Mutations in a minibinder against SpoVG

Target, the putative septation protein SpoVG from an Acidobacteriota bacterium: MEITDVKVIPVEDEKLKAFVSIVFDQCFVVTDIKVIHGPKGLFVSMPSKKRKDGTFKDIAHPLNNQMRQYLEEKVLTVYRQQVAGQAPTPAAPPGGAAPSGSPQGSGGGAGPSSGPEQAPSS

Starting design, a helical minibinder of 94 residues: SLRRRRIREYVEEMYGLEGEAPQLTNLANYALDLDMYLDEGDMRDVRNTLRNMEEKVEEKLREGADPRIARRLLRAVRRARREAEAEYEALMRQ

Backbone model:
Amino acid sequence: MEITDVKVIPVEDEKLKAFVSIVFDQCFVVTDIKVIHGPKGLFVSMPSKKRKDGTFKDIAHPLNNQMRQYLEEKVLTVYRQQVAGQAPTPAAPPGGAAPSGSPQGSGGGAGPSSGPEQAPSS
Amino acid sequence: SLRRRRIREYVEEMYGLEGEAPQLTNLANYALDLDMYLDEGDMRDVRNTLRNMEEKVEEKLREGADPRIARRLLRAVRRARREAEAEYEALMRQ
């Protein structure tokens, strides 16, 4: 299972530095990953749902240290490059310019059901 | 206040440990909430959030998190809770 894309959306905040989406094997996305500025530097927080009682329930998370560190390294590399104003990150297979092209490509009904083309390829 | 500053120091120690221990998730989320609640003076939610952090660390310890790191977290969160209880009590007297 490999990370094949990383999208970083920076945030103007002291602790929360970015929201991140990652794509595994070009077929599975995890959103609401966060880059956090802690006292010892940057780290990555996995997505959770805040419950009414104030607790957080994990939506997605690594099951072992190896996966967590892999994910964190990939995310932080992209984040640092982006805030430094450097070229796009290596998360995509060929690198920089999107060879699989469009930011909104072969759409599976992004957003509200756009209606025209459907995933079912009816 | 001095207590809110001490709580903030403990919070920074706590969520920073998330970056050192892969089994300790959501500490940053709790820290973000605590930062917001401390800024707002909402000590009720500070207290609740700290209790939830303690419960989370205890859960992770039970799941096999490094006991040395988990014990450091428990010490920090329990100290923060003591400060939060004192601050809440002082606010209720006003």

The site lies along target strands carrying I36, F43, S48, F56 and D58, bordered by the lysines K15, K40 and K50 and by R68 on a helix. The binder meets it mainly with helices 1 and 2. All structures and binding effects here are predicted by computation, and none has been measured.

The first mutant, E18D in helix 1, is predicted to bind more weakly than the start. Binder E18 rests against target F43, and with aspartate the complex cannot be placed reliably. The shorter side chain may offer the ring less nonpolar surface while keeping the charge.

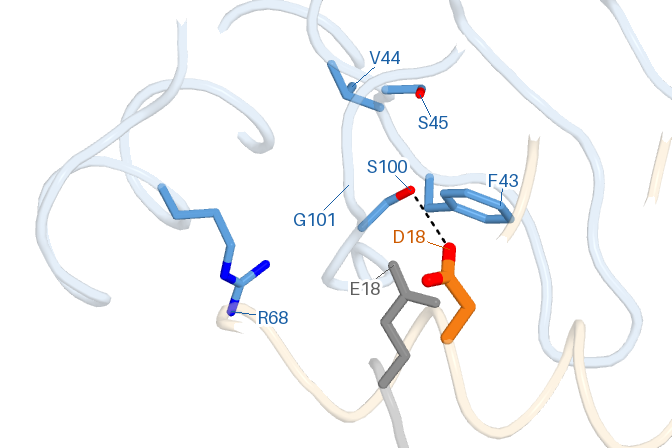
E18D near target F43, V44, S45 and R68, with the old side chain gray, the new one orange and target residues blue. In every panel, a dashed line is a polar contact in that particular model; the text follows the consensus of the predictions, so the two can differ.

G16Y, also in helix 1, lowers predicted affinity. The glycine only grazes target P39 and F43, and the mutant's binding mode is uncertain. There may be too little room for a ring.

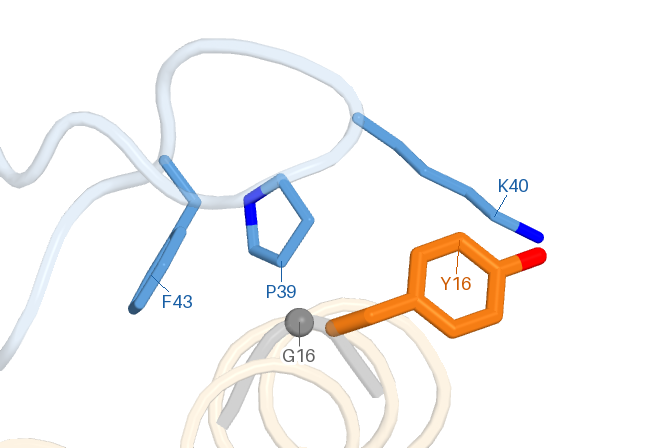
G16Y with target P39, K40 and F43.

E20Y gives a large predicted loss. Binder E20, in helix 1, lies along target K40 and forms a salt bridge with it. Tyrosine cannot pair with that charge, which may be why no dependable complex emerges.

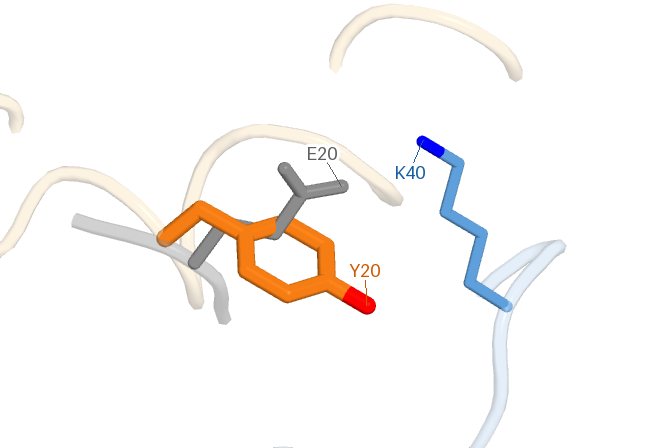
E20Y beside target K40.

D33W, in helix 2, is strongly disfavored by the calculation. It replaces the acidic partner of target K50 with a bulky neutral ring, and the mutant has no trustworthy placement. Lost charge and crowding could both contribute.

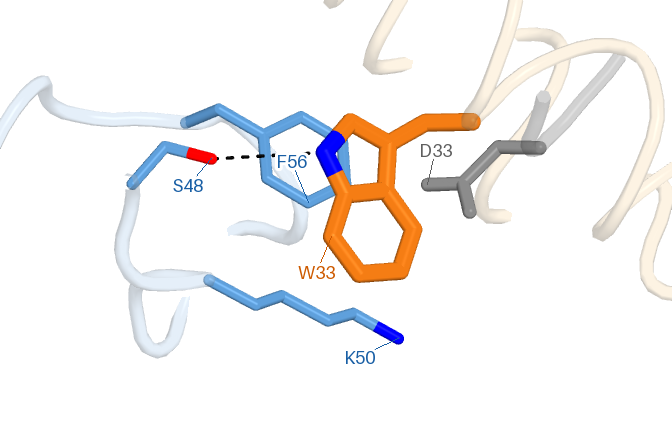
D33W with target S48, K50 and F56.

The double mutant Y37L, R72A is predicted to bind more weakly. Binder Y37, in helix 2, hydrogen-bonds to target K50, which leucine's side chain cannot do. Binder R72, in helix 4, sits near the like charge of target K40. Any relief from removing it is not enough, but with both changed and the pose unresolved, their effects cannot be separated.

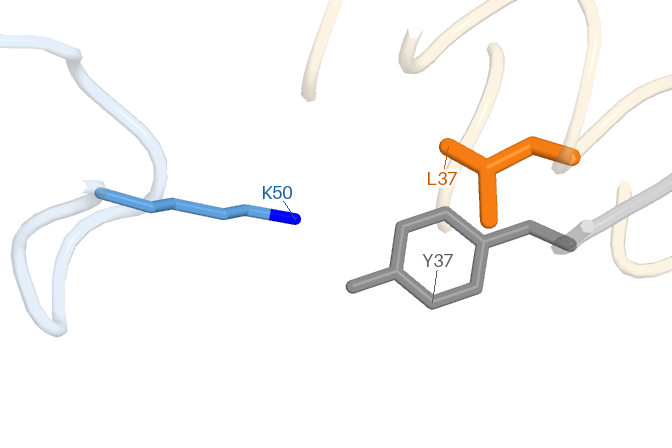
Y37L beside target K50.

V57A, in helix 3, brings a large predicted gain and becomes the best design so far. Neither valine nor alanine keeps contact with the target. Elsewhere, binder E18 gains a hydrogen bond to target S45, and binder A31 settles against target K15. The effect seems indirect, perhaps a change in how the binder's helices fit together.

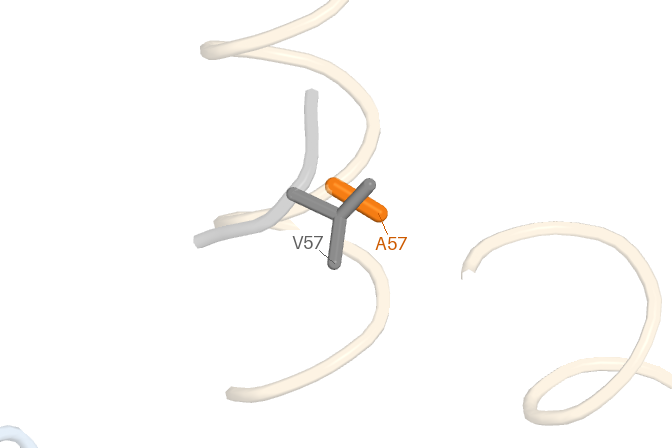
V57A, with the old binder laid onto the new pose and no target residue close enough to draw.

On this new background, D33I makes predicted affinity much lower. The salt bridge to target K50 is again impossible, and the pose is again uncertain. Since isoleucine is much smaller than tryptophan, the missing charge is the likelier common cause.

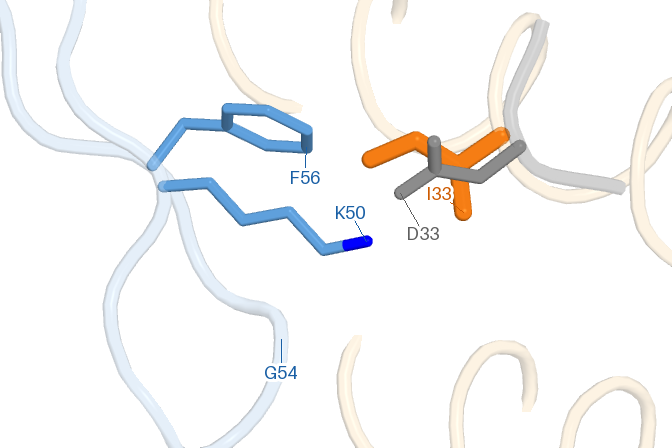
D33I, laid onto the earlier design's pose, with target K50, G54 and F56.

Q23G with M36E is predicted to bind more tightly, and both are carried forward. Position 23 is in the loop before helix 2 and position 36 is in that helix. Neither has a lasting target contact before or after, and the bond from binder E18 to target S45 disappears. The contacts do not explain the gain or assign it to either mutation.

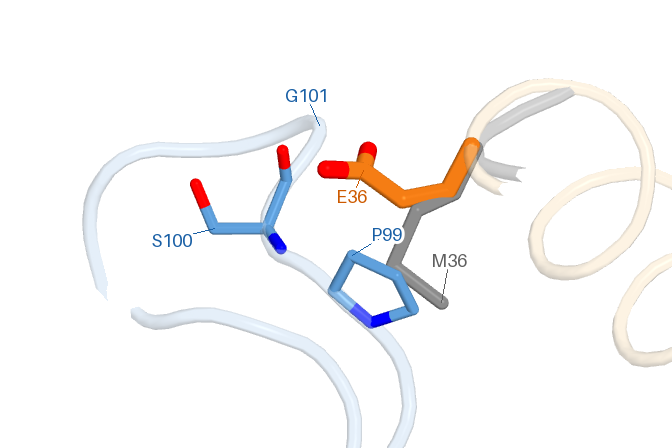
M36E, with the old binder laid onto the new pose, near target P99, S100 and G101.

Combining D35N and E36A in helix 2 causes a large predicted loss. Binder D35 had a salt bridge to target K15, which asparagine only brushes, while position 36 stays free of steady contact. Binder A31 and L32 also leave K15, and binder N29 loses a hydrogen bond to target K34. Removing acids near a lysine-rich surface is a plausible cause, though neither mutation is tested alone.

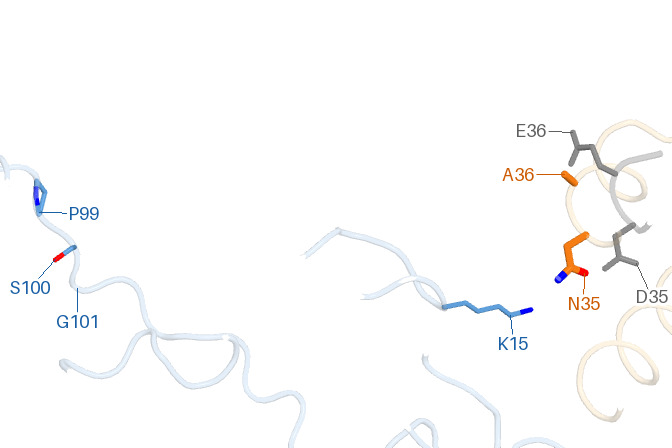
D35N and E36A with target K15, P99, S100 and G101.

Y15F, in helix 1, is predicted to bind much more weakly. The tyrosine lies against target K15, I36, G38 and F43 and hydrogen-bonds to the backbone of H37. Phenylalanine keeps only K15 and I36. Binder P22 also parts from target R68, and binder N29 from target K34, suggesting that the hydroxyl helps seat this design.

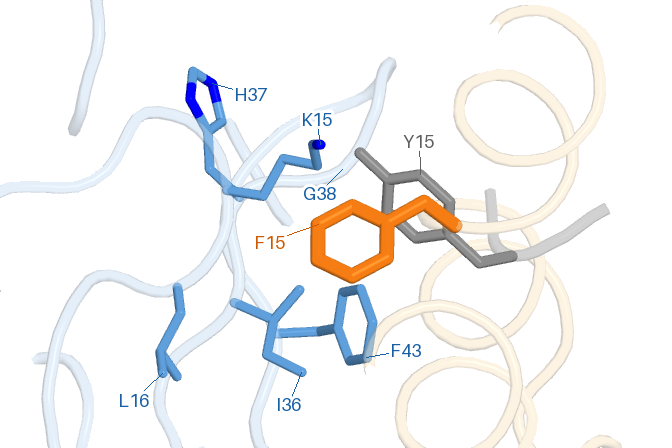
Y15F among target K15, L16, I36, H37, G38 and F43.

N29Q, in helix 2, sharply lowers predicted affinity. The asparagine hydrogen-bonds to target K34 and S48 and touches F56. Glutamine still touches K34 and F56 but makes neither bond, so the extra methylene probably carries the amide out of position.

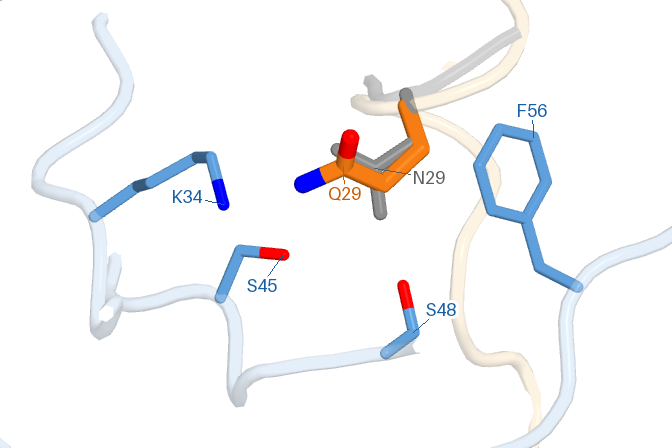
N29Q with target K34, S45, S48 and F56.

The calculation disfavors P22A, in the loop between helices 1 and 2. Proline sits against target R68, whereas alanine loses that contact and the binder shifts. The ring may supply both a packing surface and a stiffer loop.

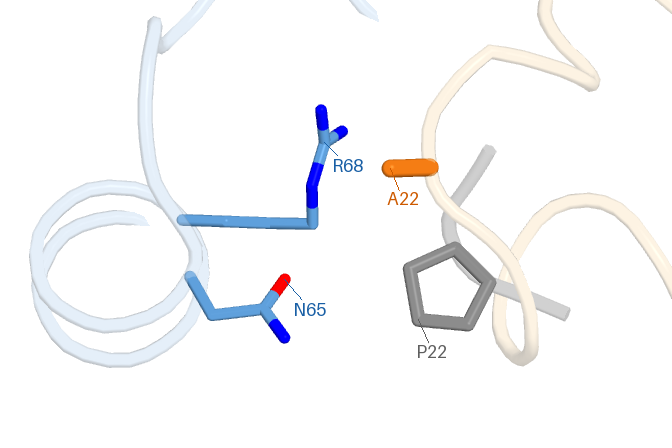
P22A near target N65 and R68.

E18V raises predicted affinity and joins the best design so far. Like glutamate, valine contacts target F43, but the binder repositions. Binder T25 now touches F43 and hydrogen-bonds to the backbone of target V44, and binder N26 bonds to target S45 while leaving F56. Binder Y15 gives up target G38 and its bond to H37, so that bond is dispensable in this pose. Taken with E18D, this suggests that F43 prefers a nonpolar neighbor to a short, charged one.

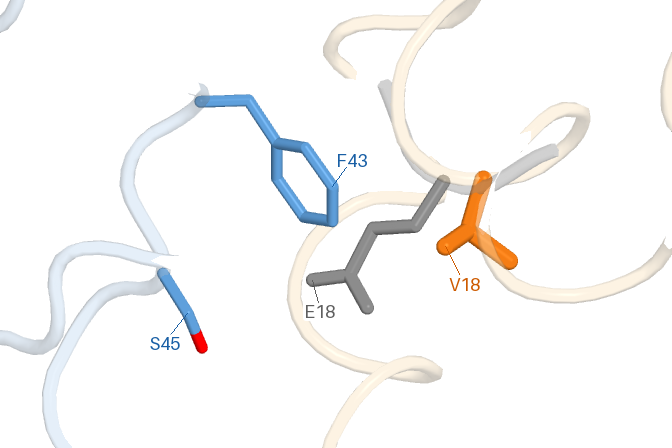
E18V with target F43 and S45.

Y15I is a predicted loss against that design. The tyrosine now rests on target K15 and I36. Isoleucine keeps K15 but trades I36 for P39 and F43, and binder D35 regains a salt bridge to K15. These contacts apparently do not make up for the tyrosine's fit against I36.

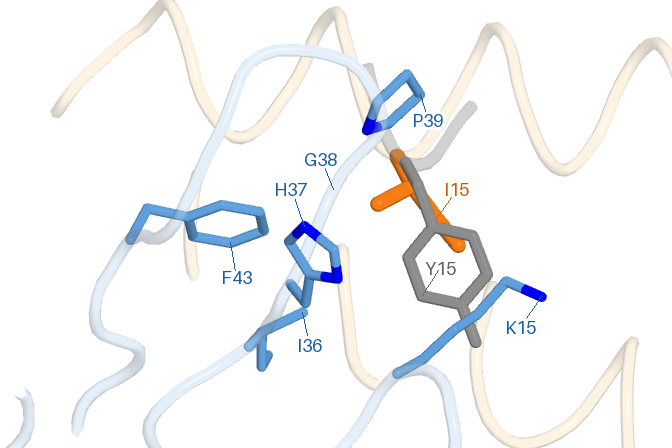
Y15I among target K15, I36, H37, G38, P39 and F43.

Y15S together with K56R is predicted to bind far more weakly. Serine scarcely reaches target K15, P39 and F43. In helix 3, binder K56 had skimmed target F56, and arginine makes no persistent contact. The bridge from binder D35 to target K15 returns, but binder T25 loses its bond to target V44. Loss of the tyrosine fits the other results at position 15, although K56R may contribute.

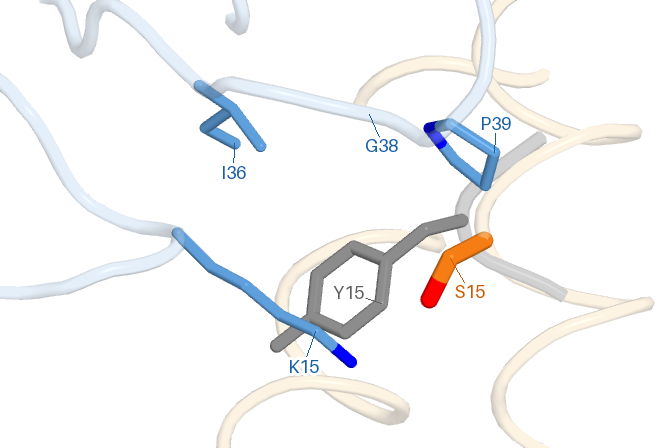
Y15S with target K15, I36, G38 and P39.

With Y30F, in helix 2, predicted affinity is much lower. The tyrosine lies on target T55 and F56 and hydrogen-bonds to the backbone of F56. Phenylalanine retains only the packing with F56. Binder D33 also comes away from F56, and binder P22 loses its backbone bond to target R68. The hydroxyl appears to hold helix 2 against this strand.

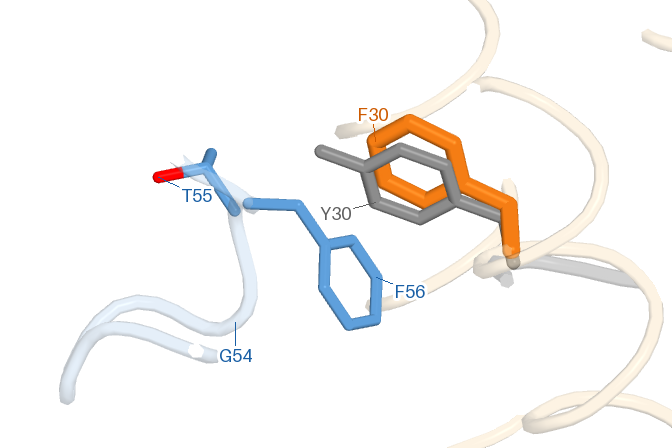
Y30F with target G54, T55 and F56.

The best design overall carries E18V, Q23G, M36E and V57A. It has a confidently modelled interface and is predicted to bind much more tightly than the start.

Final sequence: SLRRRRIREYVEEMYGLVGEAPGLTNLANYALDLDEYLDEGDMRDVRNTLRNMEEKAEEKLREGADPRIARRLLRAVRRARREAEAEYEALMRQ

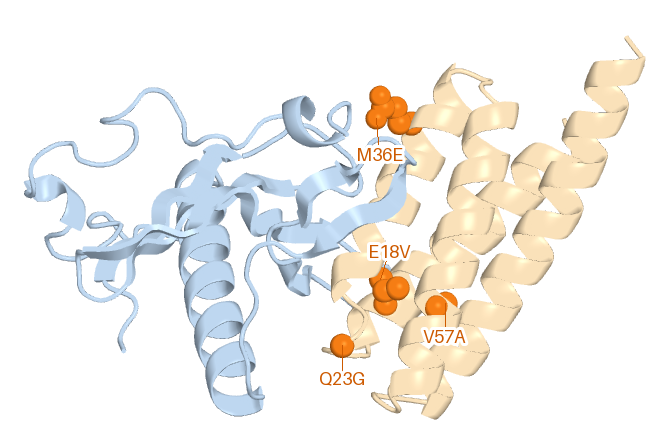
The final complex, with the target pale blue, the binder pale orange and side chains that differ from the start as orange spheres.

Against this target, the predictions favor a nonpolar center flanked by acids that meet the lysines. The center is binder Y15 on target K15 and I36, with binder V18, T25 and A28 around target F43. Binder E20 and D33 pair with target K40 and K50, binder Y37 adds a hydrogen bond to K50, and binder E12, which was never varied, pairs with target K15.

Along the target's strands, the predictions favor polar groups of the right reach: asparagine at binder position 29 for K34, and tyrosine at 30 for the backbone of F56. Binder N26, also unvaried, bonds to target S45, M46, S48 and D58, and proline suits the loop position facing target R68. The calculation disfavors neutral replacements for E20 or D33, removing the hydroxyl from Y15 or Y30, a smaller residue at 15, a ring at 16, aspartate at 18 and a longer amide at 29. Positions away from the target also deserve attention, since alanine at 57 gives a large predicted gain without a steady contact of its own.